# Fitting a minibinder to a fimbrial chaperone

The surface this binder covered was a patch of beta strands and loops, rich in tyrosine, with a methionine, a valine and an acidic loop among its landmarks. It belonged to a fimbrial chaperone from Enterobacterales.

The target sequence, possibly a single domain: MTWHQEGALRIKAINPTPYYITYNKISVGQDKQLTPVEQSGMIAPFSSKIFSLKEKPILTNKVTWVVVNDYGGYQQGESTLE

The starting minibinder, 76 residues long: SNFDKEELDDFLDHAERNGISHQSILVRIEFAVQNSKLSKKKKEEVLEKLEKAYEESKGLPPAVFIKKIRALFRNV

Predicted structure:
Amino acid sequence: MTWHQEGALRIKAINPTPYYITYNKISVGQDKQLTPVEQSGMIAPFSSKIFSLKEKPILTNKVTWVVVNDYGGYQQGESTLE
Amino acid sequence: SNFDKEELDDFLDHAERNGISHQSILVRIEFAVQNSKLSKKKKEEVLEKLEKAYEESKGLPPAVFIKKIRALFRNV
Repeated sequence: MTWHQEGALRIKAINPTPYYITYNKISVGQDKQLTPVEQSGMIAPFSSKIFSLKEKPILTNKVTWVVVNDYGGYQQGESTLE
Repeated sequence: SNFDKEELDDFLDHAERNGISHQSILVRIEFAVQNSKLSKKKKEEVLEKLEKAYEESKGLPPAVFIKKIRALFRNV
């Protein structure tokens, strides 16, 4: 997964894998400085998706996310926002 | 359309091929329903039927649950 700034209020996630990736939560930032996307979602194999924000995030190079794993559990992680 | 049935079927095919658990299928489908453009009443009806299908099929192969999901969403 790679994450890219696509303007002031849009980010693009690129799924280069052969798997469906389901995000329960997506936020720009980290720790206590999080700006959530309006609606997270599922990204198909070898696909990309644009996520919108309601407000401008603080300047950051981080995306914080929660995925649904294959067992129905949640796993949190952090990626670089390019 | 209020719900993308082609994407749902593609996900269910993926889930079957990759051995995704009943619980993971349920959580991901419930999230997709909550985020859909369906009315609140329709979301509640679909979620109730989905949870019933889960209860009826847990303890059986995930393919049984997947078959029930495909049937449920045929008319959504």

Every structure here was computed, and every outcome came from comparing predicted interfaces, not from measurement.

At the start, the binder's helix 1 laid F11 against target Y20 and M42, and H14 against target Y19 and Y20. In the following loop, binder S21 hydrogen-bonded to the backbone of target D70. Helix 2 supplied S24, V27, R28, F31 and N35. Each trial altered the running best, and only changes that improved on it were carried forward.

## Helix 2 and the target's acidic loop

Trial 1. After S24A, the binder showed a predicted loss in affinity relative to the starting design. The serine had hydrogen-bonded to the backbone of target N69 and rested against D70 and Y71. Alanine lacks the hydroxyl for that bond, a plausible cause, though the variant could not be placed reliably.

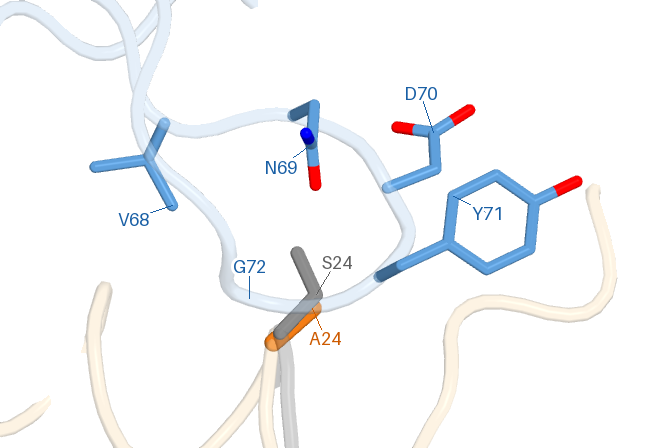
S24A near target N69, D70 and Y71, with the old side chain gray, the new one orange and target residues blue. Here and below, any dashes link polar atoms that lie close in one sampled model; only those that persist from model to model count as bonds in the text.

Trial 2. Once R28A was introduced, modelled binding became far weaker, with no dependable pose. The arginine had done several jobs, lying against target T22 and V68, hydrogen-bonding to the N69 backbone and forming a salt bridge with D70. Alanine has neither its reach nor its charge.

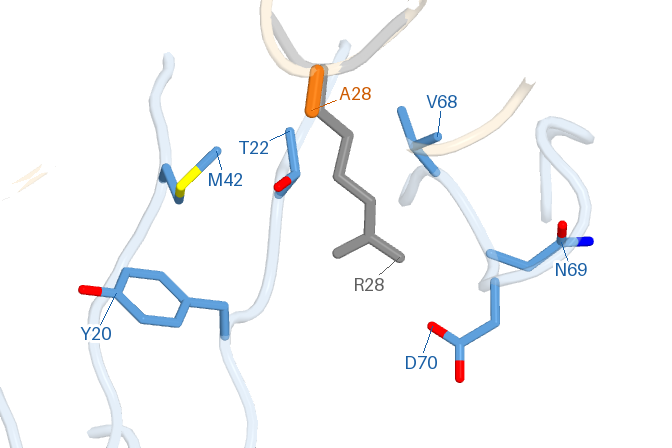
R28A laid onto the earlier pose, beside target T22, V68, N69 and D70.

Trial 3. V27I + R28Q was predicted to weaken binding, and left the binder's placement uncertain. Isoleucine added bulk where valine had met target V68 and Y74, while neutral glutamine could not keep the salt bridge to target D70. Either may have contributed.

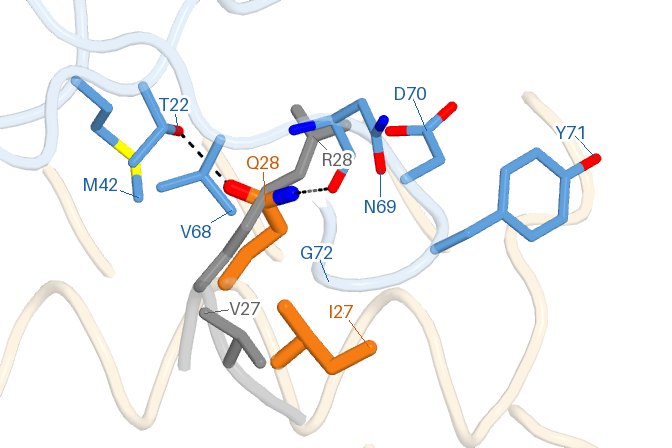
V27I and R28Q near target T22, V68 and D70.

Trial 4. E7I + I20E + N35P: a far worse binder in the prediction, with no clear docking position. Binder E7 had only grazed target Y20 and M42, and binder I20 had brushed target D70, which a glutamate might repel. Binder N35 had hydrogen-bonded through its backbone to target Q39, and proline could have distorted that stretch of helix.

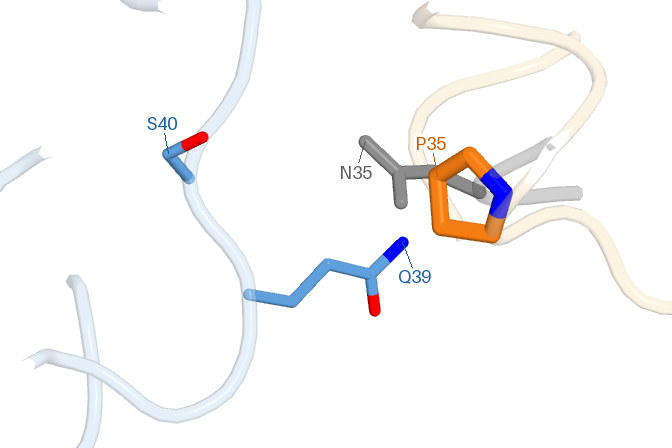
N35P laid onto the earlier pose, beside target Q39 and S40.

Trial 5. The K5E + E6A + S24A combination seemed to hurt predicted binding, and its pose was unresolved. Binder K5 and E6 had no lasting contact with the target, so the missing serine hydroxyl was again a reasonable suspect.

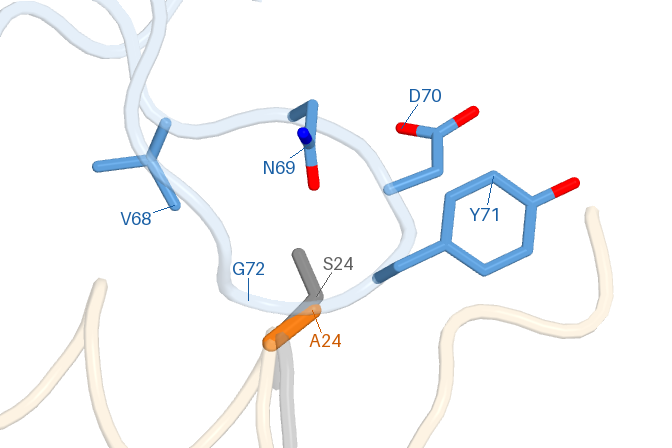
S24A beside target N69, D70 and Y71.

## The tyrosine pair and the neighboring strands

Trial 6. After H14Y, the binder showed a predicted gain in affinity and became the running best. Both rings lay against target Y19 and Y20. With the partners unchanged, the likely explanation was that tyrosine's larger ring covered this aromatic pair more fully.

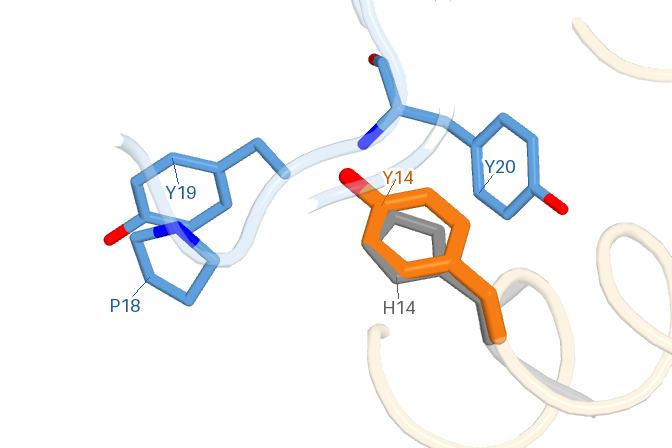
H14Y beside target P18, Y19 and Y20.

Trial 7. With Y14V + R28A, the binder was expected to be far weaker and could not be positioned with confidence. Valine removed the ring facing target Y19 and Y20. Alanine removed an arginine that, in the running best, bonded to the backbones of target Y20 and N69 and paired with D70.

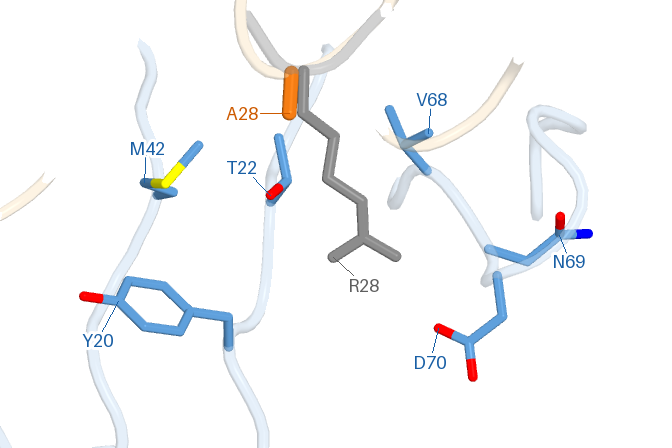
R28A overlaid on the earlier pose, near target Y20, N69 and D70.

Trial 8. Y14L + Q23M + R28Q was predicted to weaken binding sharply, leaving no trustworthy pose. Binder Q23 had only skimmed target Y71 and G72. Losing the aromatic ring and the positive charge looked more consequential, although the effects could not be separated.

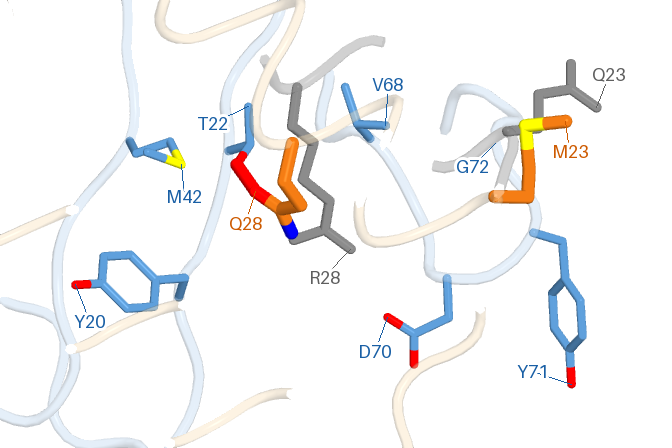
R28Q and Q23M near target T22, D70, Y71 and G72.

Trial 9. Y14H + Q34K: a much poorer binder by computation, with uncertain placement. Histidine undid the earlier gain at target Y19 and Y20, but binder Q34 had no stable target contact. The contacts did not explain so large a drop.

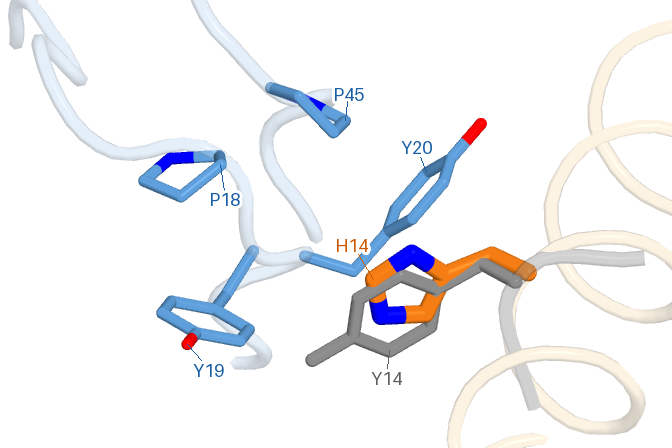
Y14H beside target P18, Y19 and Y20.

## Around target T22, N69 and D70

Trial 10. The R28H change seemed to hurt modelled binding. Histidine hydrogen-bonded to target T22 but lost the arginine's other contacts, including the salt bridge. Binder I20 and S21 also let go of target D70, and new contacts from binder E7 to target M42 and binder V27 to target G72 apparently did not compensate.

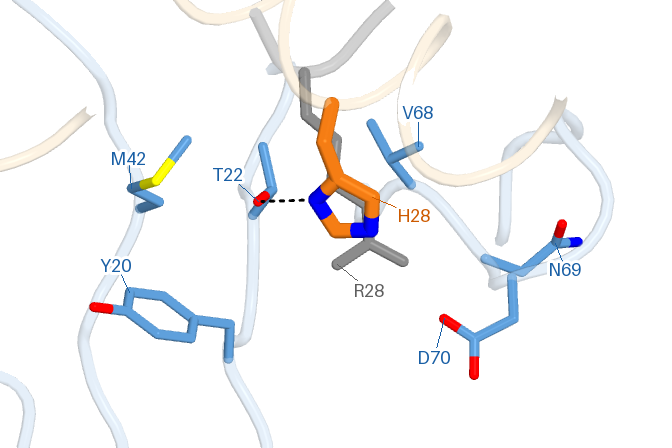
R28H among target T22, M42, V68 and D70.

Trial 11. After Y14H + S24A + R28H, predicted affinity fell far below that of the running best, and no reliable pose emerged. Together these changes shrank the ring facing the target's tyrosine pair and removed both a hydroxyl and a charge facing its acidic loop.

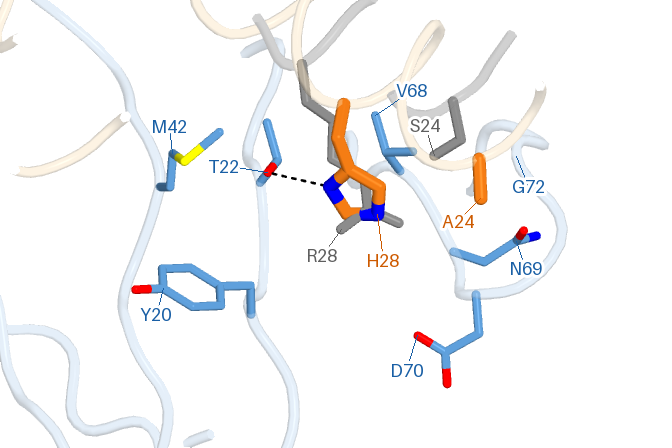
R28H and S24A near target T22, N69 and D70.

Trial 12. Once R28Y was introduced, the binder became far weaker in the prediction, without a convincing pose. Size alone seemed insufficient here, since tyrosine's rigid, neutral ring can neither bend like arginine nor form a salt bridge with target D70.

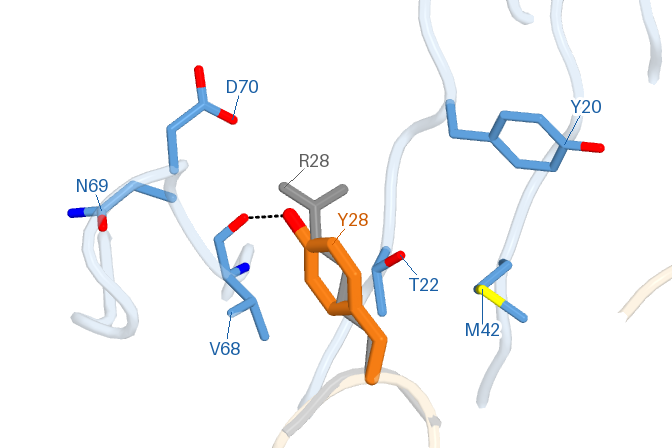
R28Y among target Y20, T22, V68 and D70.

Trial 13. S24A, now in the design carrying Y14, was predicted to weaken binding. Alanine still touched target D70 and Y71, but the hydrogen bond to the N69 backbone vanished. So did the backbone-to-backbone bond between binder S21 and target D70, and a bond from binder N35 to target S40. The hydroxyl may therefore have helped align the whole helix.

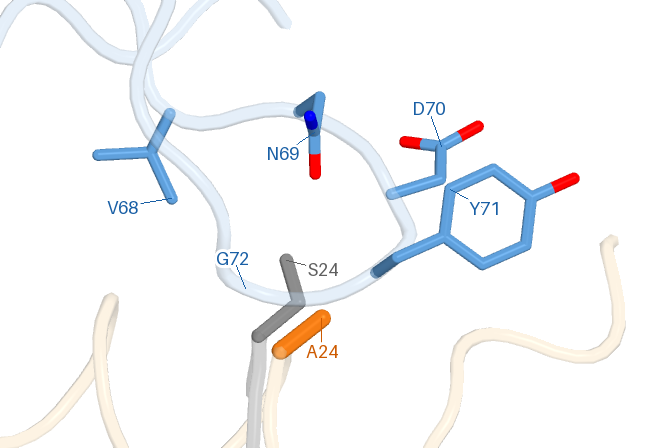
S24A against target N69, D70 and Y71.

Trial 14. R28E: a far worse predicted binder, with no settled placement. Reversing the charge probably turned attraction to target D70 into repulsion, and glutamate cannot donate hydrogen bonds to backbone carbonyls as arginine can.

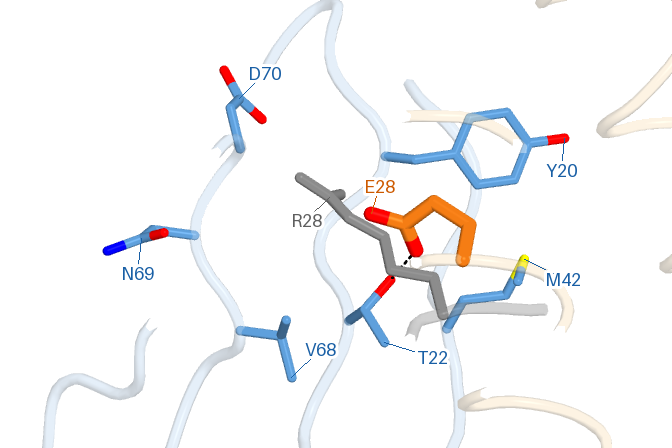
R28E near target Y20, N69 and D70.

## The surfaces around target M42 and V68

Trial 15. The E7L + V27M pair seemed to help predicted binding, and both joined the running best. Glutamate had hardly reached target Y20, M42 and K49, whereas leucine settled against Y20 and M42. Methionine kept valine's contacts with target V68 and Y74 and extended to G72. Both plausibly improved the nonpolar fit, but neither was tested alone.

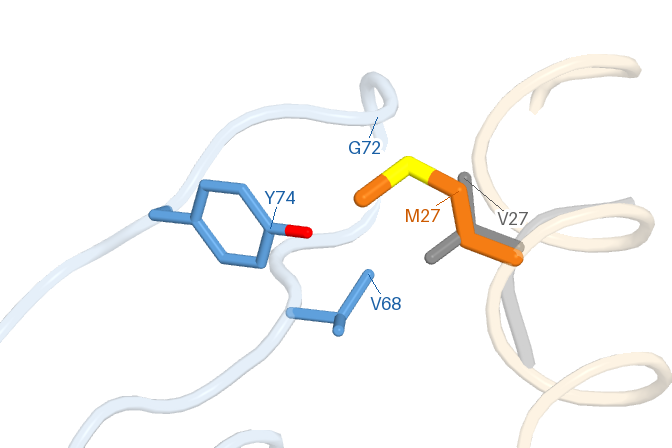
V27M beside target V68, G72 and Y74.

Trial 16. After L7M + Y14E + I20V, the binder showed a large computed loss in affinity. All three positions kept their partners, and the glutamate even added a hydrogen bond to the backbone of target Y20. However, binder R28 lost contact with target M42 and its bond to N69. Placing a charge against the tyrosine pair may have been costly, though the other changes could have shared the blame.

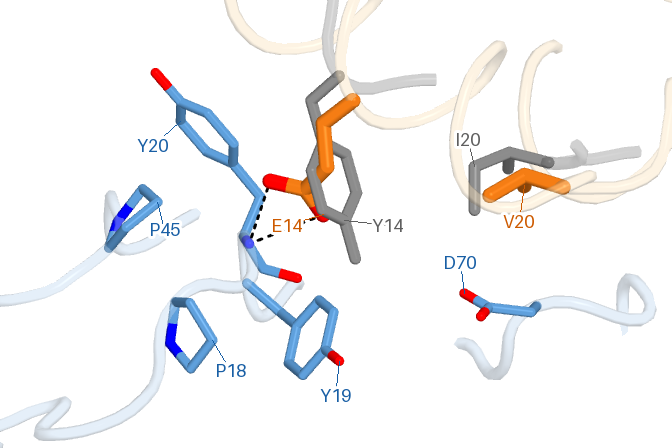
Y14E and I20V near target Y19, Y20 and D70.

Trial 17. Once R28H + A32E was introduced, modelled binding became neither appreciably tighter nor weaker, so the running best stood. Histidine touched target T22 and V68, but the salt bridge disappeared, as did the hold of binder I20 and S21 on target D70. Meanwhile, the glutamate hydrogen-bonded to the backbone of target M42, where alanine had made no consistent contact.

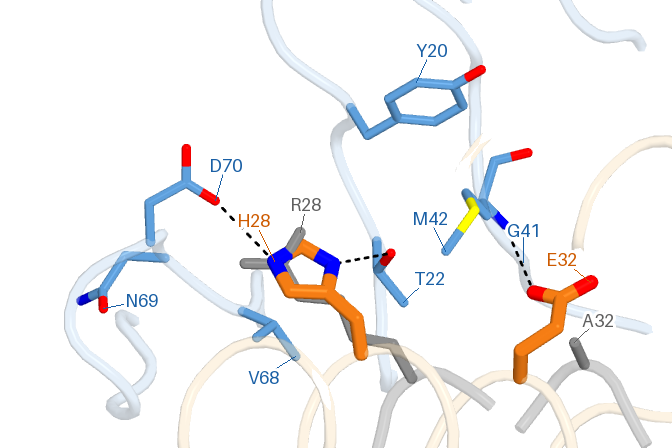
R28H and A32E near target T22, M42, V68 and D70.

Trial 18. R28H alone was predicted to weaken binding. Histidine bonded to target T22 and the N69 backbone but made no salt bridge, and binder S21 lost its contacts with target D70 and Y71. Since this variant differed from the previous one only at position 32, A32E appeared to have offset the histidine's cost.

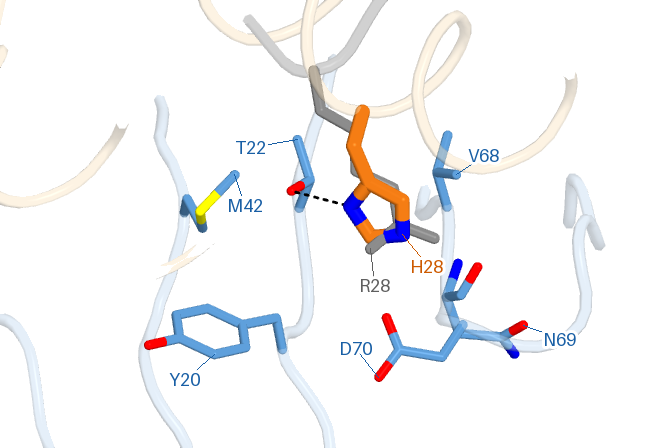
R28H among target T22, V68, N69 and D70.

Trial 19. F31I + A32E + E48K: a far better binder in the prediction, and the new running best. Phenylalanine had leaned on target N24, while the smaller, branched isoleucine met both T22 and N24. The glutamate lay against target M42 and bonded to its backbone, this time with binder R28 retained. Binder N35 gained hydrogen bonds to target Q39 and S40, suggesting that this end of helix 2 sat more snugly. Position 48, on helix 3, had no regular target contact before or after. The gain could not be assigned to any single change.

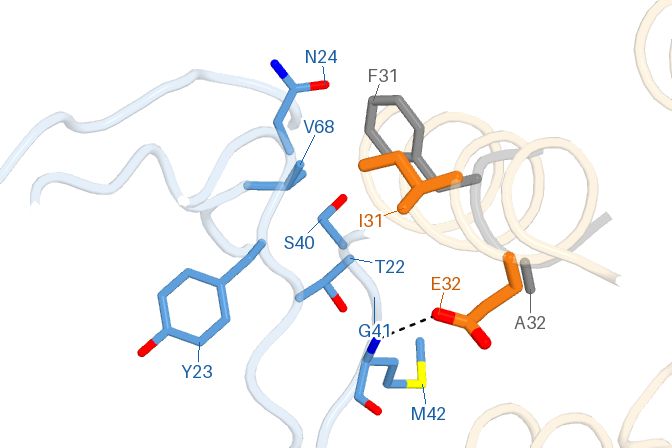
F31I and A32E near target T22, N24, S40 and M42.

## The whole interface

The best design overall carried E7L + H14Y + V27M + F31I + A32E + E48K. It was predicted to bind far better than the start, with a confidently modelled interface.

Its sequence: SNFDKELLDDFLDYAERNGISHQSILMRIEIEVQNSKLSKKKKEEVLKKLEKAYEESKGLPPAVFIKKIRALFRNV

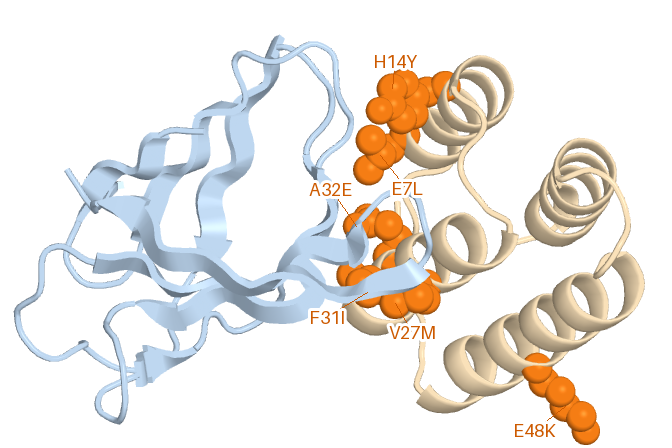
The final complex, with the target pale blue, the binder pale orange and side chains that differ from the start as orange spheres.

The predictions favored a polar core anchored on the target's acidic loop. That meant arginine at binder position 28 to pair with target D70, serine at 24 to bond to the target N69 backbone, and a loop placing binder S21 against the backbone of target D70.

Around that core, they favored tyrosine at binder position 14 against target Y19 and Y20, alongside the unchanged binder F11. Nonpolar side chains also fared well, though only tested in combinations: leucine at 7 on target Y20 and M42, methionine at 27 on target V68, G72 and Y74, and isoleucine at 31 on target T22 and N24. Binder E32 and N35 extended the hydrogen bonding to target M42, Q39 and S40.

The predictions argued against removing the hydroxyl at binder position 24, and against short, aromatic or acidic replacements for arginine at 28. Combinations that gave up tyrosine at 14, or put glutamate at 20 and proline at 35, were also disfavored.